Nanobody substitutions at the surface of a DUF2625 protein

The starting design is a nanobody (VHH) of 125 residues that has no reliably modelled position on its target, a DUF2625 domain-containing protein from Myxococcota. All structures and binding outcomes here are computed predictions rather than measurements.

Target sequence: MPVSREDGQRTLESLQVSTRSPMGALAFHTGGLLVDHGWLRILGGGCDEFPRALDRWNHVGATPRCHHGLLIADDLVGGFFAWFREPRTIHYLAPDTLEWEDLGFGYTDWLRWTFTEAFRTFASDFRWDGWEKEVPRADQALGIYPPLFTEKSHISKRARRAVPIDEVWLLINQFADQLRTE

Starting nanobody: QVQLVESGGGVVQTGDSLMLSCTVSGHTSSIKSVGWFRQTPRKQREFVAAIIEFGDRPIYGNSVKGRFTVSRDNAKNMVYLRMNSLKPEDTAVYFCAVLADYYPRYAKEDAYDYWGQGTQVTVSS

In silico complex, binder last:
């Protein structure tokens, strides 16, 4: 997806990265990537079709949205990918466990993995027949009721509707906090 | 057809160290991630640690972080779990397992295709 030069440059400067890194190149040259028919949304410099930028979504320069590191992507079912500061690997906040799961990848290896059949196998655990027809805009994900971490029913039997991604982020963290206090 | 055999279990005292070994054999064309799980009576298997195929990076469960280390010797097809500062709560049957192809849900037991028979570790108070 195309990105304006101004937005790409702003994103690089805010993140203090260069185009020699894969993340810097992605942010400078693209508005973001839609992977596997829009299942996965990888953040970049932002554009009309992907109206979230890496730096602005993460609140770079202010109180961070994610205290573990940089949110780099999310998926249709409200899973979030973050590049943690410690350890320096990609973690997945899984909507079925509400735990940050260390995937063991650095950013470059993680990015390559998202383009492989292996990623599709990983994603398939959360899919249902016809999911491609339910893909919302890149700044939305599906709100799922009952939530995936509760009942064992298959996702095909749950109610699903498009919800702004910032609301999904807020809600999944509220649920995770509630479970930890029990 | 992958086979796993754990060894090195036994009876030790609180505060002792022990090293478990997992021999991974069978038909595989690539290095795979290996996880360690443990089970006590009446409980589900608990994730202990894993060593990831990418860069041999370790992942640890919260209850063992800082006390256990996992490592691999690819030339010998061996994975090791070094357990330091053992507690009675570490008493369990320890299993090694091989992760399903490219399924990086390392702490989920149903993500693992092949399991060893287990080795008993008993930590006396």
């Amino acid at each position: 997806m195309p990105v304006s030069r101004e937005d790409g440059q702003r994103t690089l400067e805010s993140l203090q990265v260069s185009t020699r890194s894969p993340m810097g190149a992605l942010a400078f040259h693209t508005g973001g990537l839609l992977v596997d028919h829009g299942w996965l949304r990888i953040l970049g410099g932002g554009c009309d079709e992907f109206p979230r930028a890496l730096d602005r979504w993460n609140h770079v320069g202010a109180t961070p949205r994610c205290h573990h590191g940089l949110l780099i992507a999310d998926d249709l079912v409200g899973g979030f990918f973050a590049w943690f500061r410690e350890p320096r690997t990609i973690h997945y906040l899984a909507p079925d466990t509400l735990e940050w799961e260390d995937l063991g990848f650095g950013y470059t290896d993680w990015l390559r993995w998202t383009f492989t059949e292996a990623f599709r196998t990983f994603a398939s655990d959360f899919r249902w027949d016809g999911w491609e027809k339910e893909v919302p805009r890149a700044d939305q994900a599906l709100g799922i009721y009952p939530p995936l971490f509760t009942e064992k029913s298959h996702i095909s039997k749950r109610a699903r509707r498009a919800v702004p991604i910032d609301e999904v982020w807020l809600l999944i963290n509220q649920f995770a906090d509630q479970l930890r206090t029990e | 057809q992958v086979q796993l055999v754990e060894s090195g279990g036994g009876v030790v005292q609180t505060g002792d160290s022990l090293m478990l070994s997992c021999t991974v054999s069978g038909h595989t064309s690539s290095i795979k991630s290996v996880g360690w799980f443990r089970q006590t009576p009446r409980k589900q298997r608990e994730f202990v640690a894993a060593i990831i195929e990418f860069g041999d990076r370790p992942i640890y469960g919260n209850s063992v972080k800082g006390r256990f280390t996992v490592s691999r010797d690819n030339a010998k097809n061996m994975v090791y779990l070094r357990m330091n500062s053992l507690k009675p709560e570490d008493t369990a049957v320890y299993f090694c397992a091989v992760l399903a192809d490219y399924y990086p849900r390392y702490a989920k037991e149903d993500a693992y295709d092949y399991w060893g028979q287990g080795t008993q570790v008993t930590v006396s108070s």

Residues are numbered sequentially along each chain, not by an antibody convention. Substitutions are always in the binder, and they fall in its loops CDR1, CDR2 and CDR3. Each mutant is built on and compared with the reference, the best design so far, which at first is the starting nanobody.

1. F54E/L99D is predicted to be damaging. Acidic side chains replace an aromatic ring in CDR2 and a leucine in CDR3. Neither the mutant nor the reference can be placed on the target with confidence, so contacts offer no explanation. The reference stands.

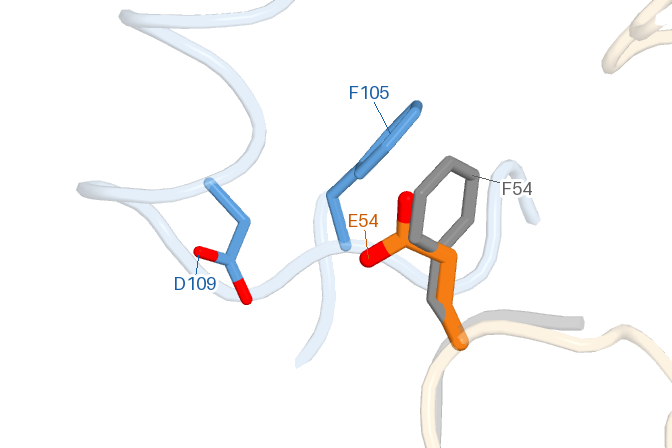
F54E is shown with the old side chain in gray, the new one in orange and target F105 and D109 in blue. Only one of the repeated predictions is pictured each time, with dashes for its possible hydrogen bonds; only those that persist from model to model count as bonds in the text.

2. The prediction for F54S/P104W/R105H is also damaging. CDR2 loses an aromatic ring, while CDR3 trades a rigid proline for a bulky tryptophan and a positive arginine for a mostly neutral histidine. The binding position remains uncertain, and the mutant is dropped.

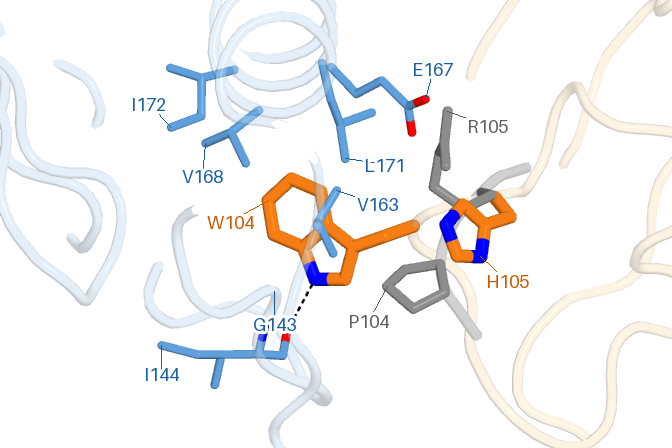
P104W/R105H is shown with target G143, I144, V163, E167, V168, L171 and I172, with the old binder laid onto the new pose.

3. I59T/Y103L/Y106H is computed to be damaging. It puts a smaller, polar residue in CDR2 and replaces two CDR3 tyrosines. With no dependable pose before or after, the loss cannot be traced to a contact, and the starting design remains the reference.

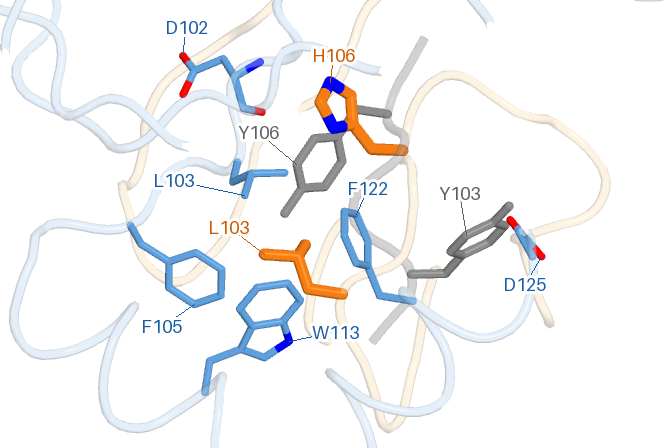
Y103L/Y106H is shown with target D102, L103, F105, W113, F122 and D125.

4. For F54W/Y106K, the expected effect is damaging. The CDR2 ring grows larger, and a CDR3 ring gives way to a flexible, positive lysine. The nanobody still finds no convincing position, and neither substitution is kept.

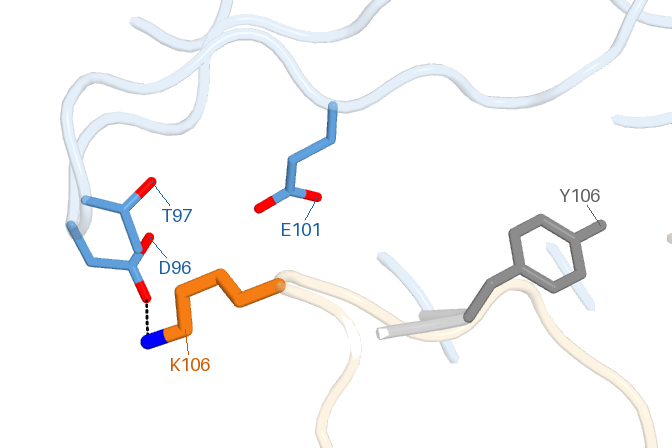
Y106K is shown with target D96, T97 and E101, with the old binder laid onto the new pose.

5. Y102F is predicted to be strongly advantageous. Removing a single hydroxyl from CDR3 turns an uncertain placement into a defined one, with binder F102 against target F105 and W113. A likely reason is that this aromatic patch accepts a nonpolar ring more readily than one whose hydroxyl needs water or a hydrogen-bond partner. In this pose, binder P104 lies against target L103, F105, W113 and F122, and binder R105 forms salt bridges with target D96 and E101. This mutant becomes the reference.

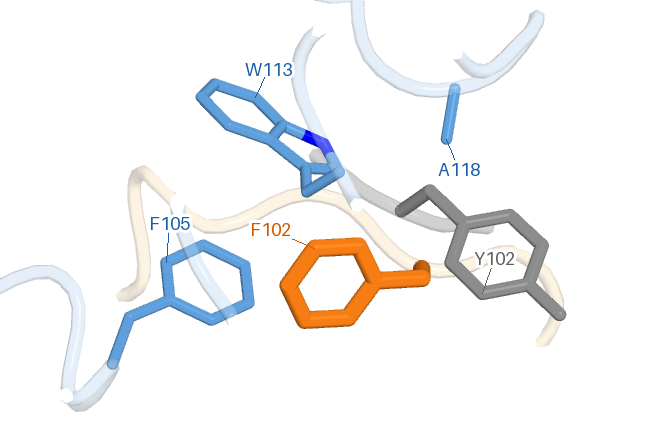
Y102F is shown with target F105, W113 and A118.

6. F54D/I59V/P104L/R105D comes out as severely damaging in the prediction. In the reference, binder F54 rests on target F105 and binder I59 on target D102, alongside the contacts of binder P104 and R105 just described. The mutant has no reliable pose. R105D is a natural suspect, since it would put a negative charge beside target D96 and E101, but its effect cannot be separated from the others. The reference is unchanged.

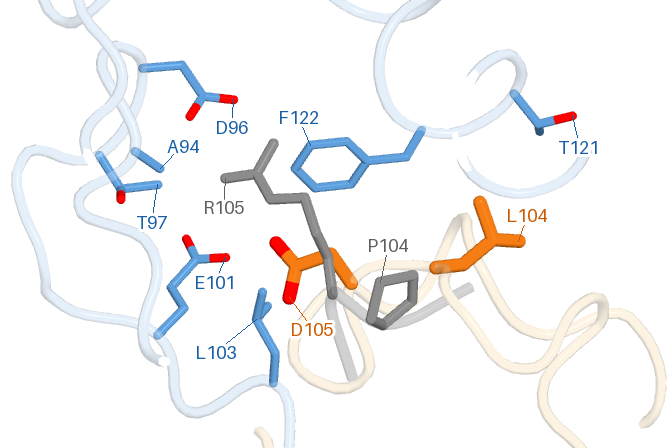
P104L/R105D is shown with target A94, D96, T97, E101, L103, T121 and F122, with the mutant laid onto the earlier design's pose.

7. F102Y/R105N is predicted to be highly damaging. The hydroxyl returns to the ring that meets target F105 and W113. Meanwhile, a short, neutral asparagine replaces the arginine that pairs with target D96 and E101 and leans on target F122. Either change could account for the loss of a defined pose, and both are discarded.

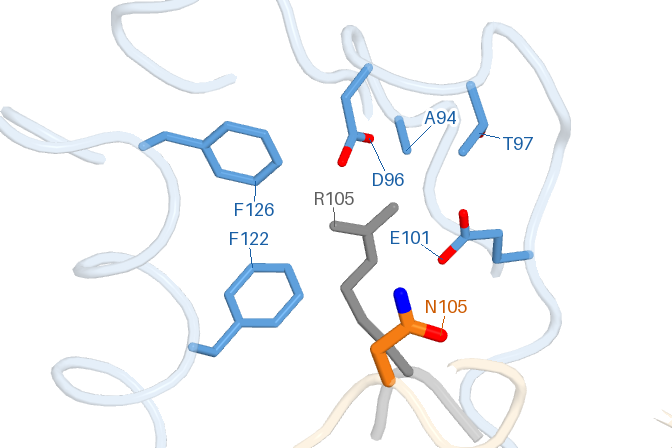
R105N is shown with target A94, D96, T97, E101, F122 and F126, with the mutant laid onto the earlier design's pose.

8. K32E/R57H/A107S is modelled as advantageous. In CDR2, binder R57 lies against target T89 and G104 and hydrogen-bonds to that glycine's backbone. Its replacement, H57, lies against target P87 and T89 and hydrogen-bonds to target D102. The compact ring may suit this spot because it offers both a flat packing surface and a polar nitrogen. Binder positions 32 (CDR1) and 107 (CDR3) make no consistent contact before or after, though they could contribute indirectly. All three substitutions enter the reference.

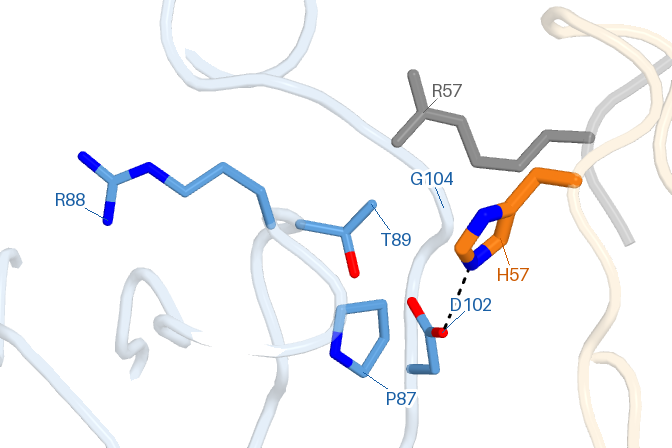
R57H is shown with target P87, R88, T89, D102 and G104.

9. The computed effect of L99Q/D101T is advantageous. Neither CDR3 position touches the target consistently in either design, so contacts do not explain the gain. A change in the loop's preferred shape is one possibility, and the removal of a negative charge from a loop that faces acidic target residues is another. Both substitutions are carried forward.

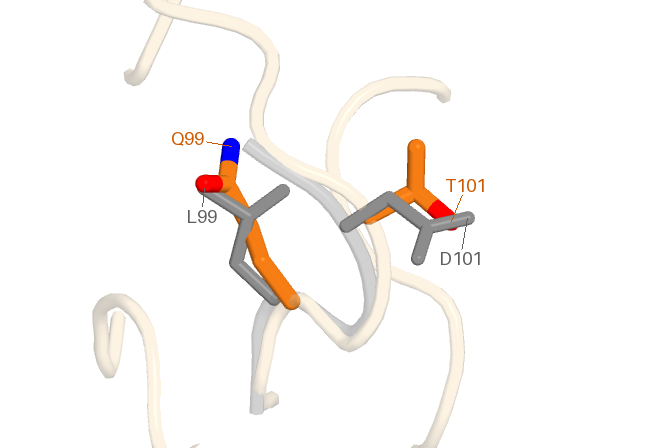
L99Q/D101T is shown, with no target residue close enough to be drawn.

10. H57R/Q99L/T101D/F102Y is predicted to be severely damaging. All four positions revert to their starting residues, and the pose becomes uncertain again. The mutant gives up binder H57, which meets target P87, T89 and D102, and binder F102, which here meets target F105, W113 and A118. The result agrees with the importance of that phenylalanine in mutant 5, although the other reversions may add to the loss. The reference stays.

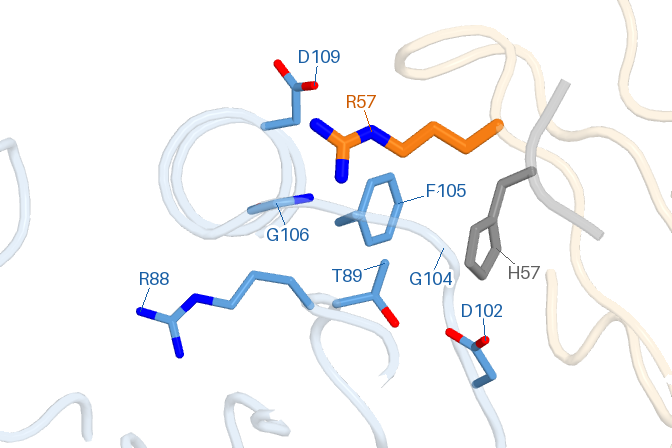
H57R is shown with target R88, T89, D102, G104, F105, G106 and D109.

11. With I59R/P104V, the expected result is strongly damaging. In the reference, binder I59 rests on target D102 and binder P104 on target W113 and F122, whereas the mutant cannot be placed reliably. Arginine might seem a good partner for an aspartate, but it may be too long for this space. Valine, branched close to the backbone, may also fit the aromatic patch poorly or reshape the loop. Neither effect is isolated, and the mutant is set aside.

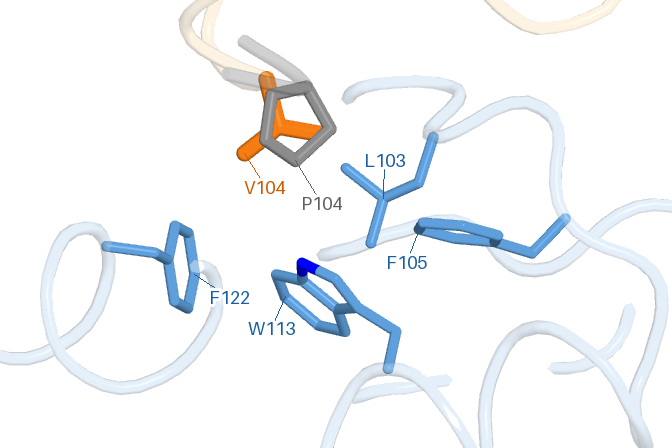
P104V is shown with target L103, F105, W113 and F122.

12. I52L/D113N is predicted to be advantageous. In CDR2, binder I52 packs against target G104, while its replacement L52 only grazes target L103 and G104. Binder H57 also loses its contact with target T89, and binder position 113 in CDR3 has no lasting contact in either form. These thinner contacts do not account for the improvement. As in mutant 9, CDR3 sheds an aspartate, which might help near an acidic surface. This mutant is the new reference.

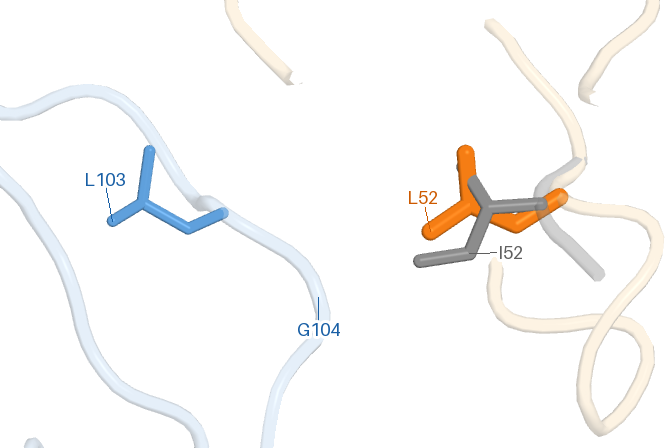
I52L is shown with target L103 and G104.

13. F54E/G55N/Y103H/A111N is also computed to be advantageous. Binder Y103 touches and hydrogen-bonds to target D125. Its replacement H103 keeps a hydrogen bond to that residue and packs against target F122, so the smaller ring may better match this helical patch of acidic and aromatic side chains. Binder position 54 gives up a faint contact with target D109, binder positions 55 and 111 have no regular partner, and binder F102 loses contact with target W113. Y103H has the clearest structural rationale but cannot take sole credit. All four are kept, including F54E, which is also part of the unfavorable mutant 1: a group's outcome is not a verdict on each member.

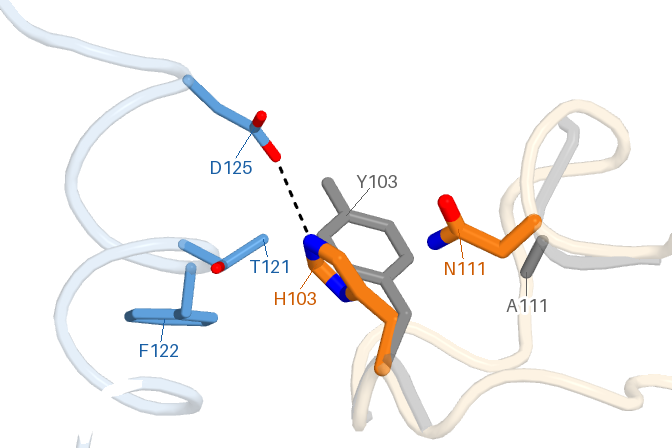
Y103H/A111N is shown with target T121, F122 and D125.

14. The prediction for I59A/F102Y is highly damaging. The shortened binder A59 hardly reaches target D102, and binder Y102 stays against target A118 but loses target F105. Other contacts rearrange as well. Binder H57 moves from target P87 to target G104, binder H103 leaves target F122, and binder P104 leaves target L103. Binder Y106 gains packing and a backbone hydrogen bond with target D102, evidently without making up the loss. The hydroxyl again seems a poor match for the aromatic patch, though losing the isoleucine may matter too. The reference is retained.

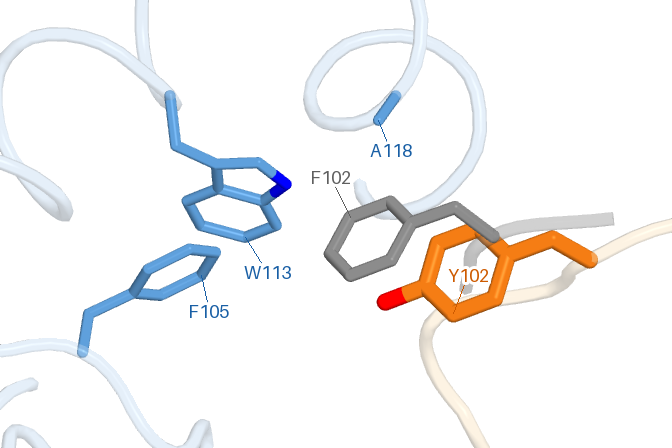
F102Y is shown with target F105, W113 and A118.

15. L52G/I59K/F102L is expected to be severely damaging. Binder L102 makes no stable contact where the phenylalanine meets target F105 and A118, which suggests that being hydrophobic may not be enough there. Binder G52 loses the leucine's light touch on target G104, and binder K59 lies against target D102 and L103 without forming a salt bridge. The nanobody shifts, so that its H57 loses target P87 and D102, its H103 trades target F122 for target T121, and its S107 hydrogen-bonds to target E101. None of these substitutions is adopted.

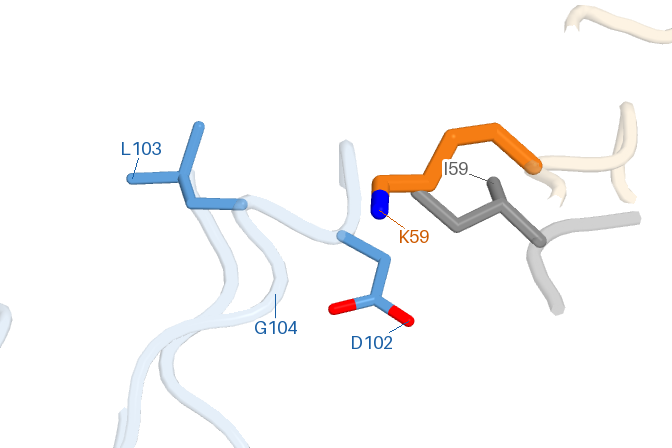
I59K is shown with target D102, L103 and G104.

16. L52F/P104E/S107Y is modelled as strongly damaging. Binder P104 sits among target L103, W113 and F122, where a glutamate would probably pay a high price for burying its charge. Binder L52 and S107 only brush target G104 and E101, respectively, and large rings in their place could crowd the interface. The mutant has no trustworthy pose in which to check these ideas, and the reference holds.

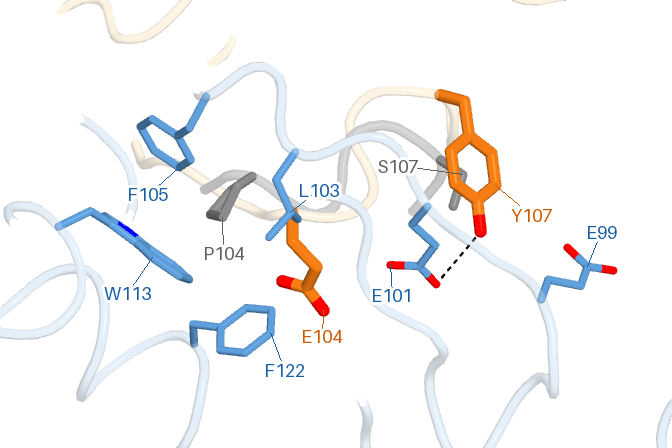
P104E/S107Y is shown with target E99, E101, L103, F105, W113 and F122.

17. P104A is predicted to be tolerated, with essentially no change. Binder A104 still meets target W113 and F122, though it no longer reaches target L103. This single substitution suggests that the proline ring is dispensable and that a small nonpolar side chain suffices. Tryptophan, leucine, valine and glutamate at this position all occur in mutants predicted to fare worse, but always alongside other changes. With no clear gain, the reference keeps its proline.

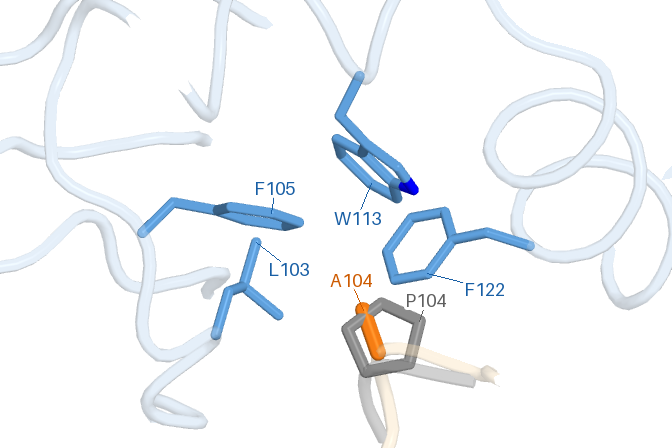
P104A is shown with target L103, F105, W113 and F122.

The best design overall is mutant 13, which carries K32E/I52L/F54E/G55N/R57H/L99Q/D101T/Y102F/Y103H/A107S/A111N/D113N. Its predicted binding is far better than that of the starting nanobody, and its interface is modelled with confidence.

Final nanobody: QVQLVESGGGVVQTGDSLMLSCTVSGHTSSIESVGWFRQTPRKQREFVAAILEENDHPIYGNSVKGRFTVSRDNAKNMVYLRMNSLKPEDTAVYFCAVQATFHPRYSKEDNYNYWGQGTQVTVSS

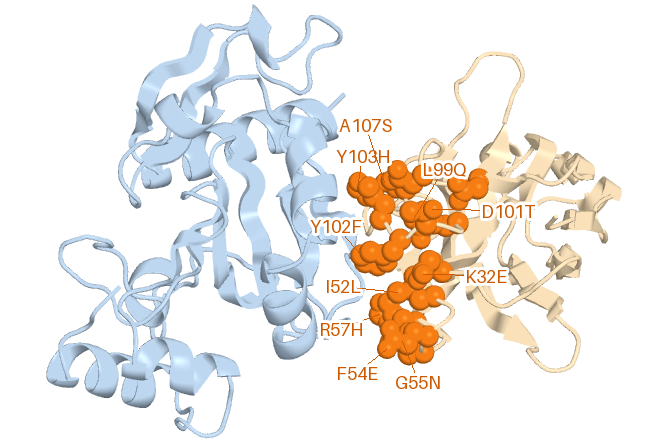
The whole final complex is shown with the target in pale blue, the binder in pale orange and the side chains that differ from the start as orange spheres.

Against this target, the predictions favor a CDR3 that covers a hydrophobic patch and offers polar or positive partners to the acidic residues around it. The clearest preference is for phenylalanine at binder position 102, against target F105 and A118. Binder position 104 is suited by a small nonpolar residue, proline or alanine, against target W113 and F122, while binder Y106 covers target L103.

The remaining preferences rest on modelled contacts and grouped substitutions, so they are less certain. Positive side chains suit the acidic edge, where binder R105 pairs with target D96 and E101 and binder K108 with target D96. Histidines combine packing with hydrogen bonding, binder H103 at target F122 and D125, and binder H57 in CDR2 at target P87 and D102. Binder I59 adds packing on target D102, and every mutant that replaces it is predicted to do worse.

The predictions argue most firmly against tyrosine at binder position 102. More tentatively, they disfavor leucine there, bulky or charged residues at binder position 104, and the loss of arginine at binder position 105.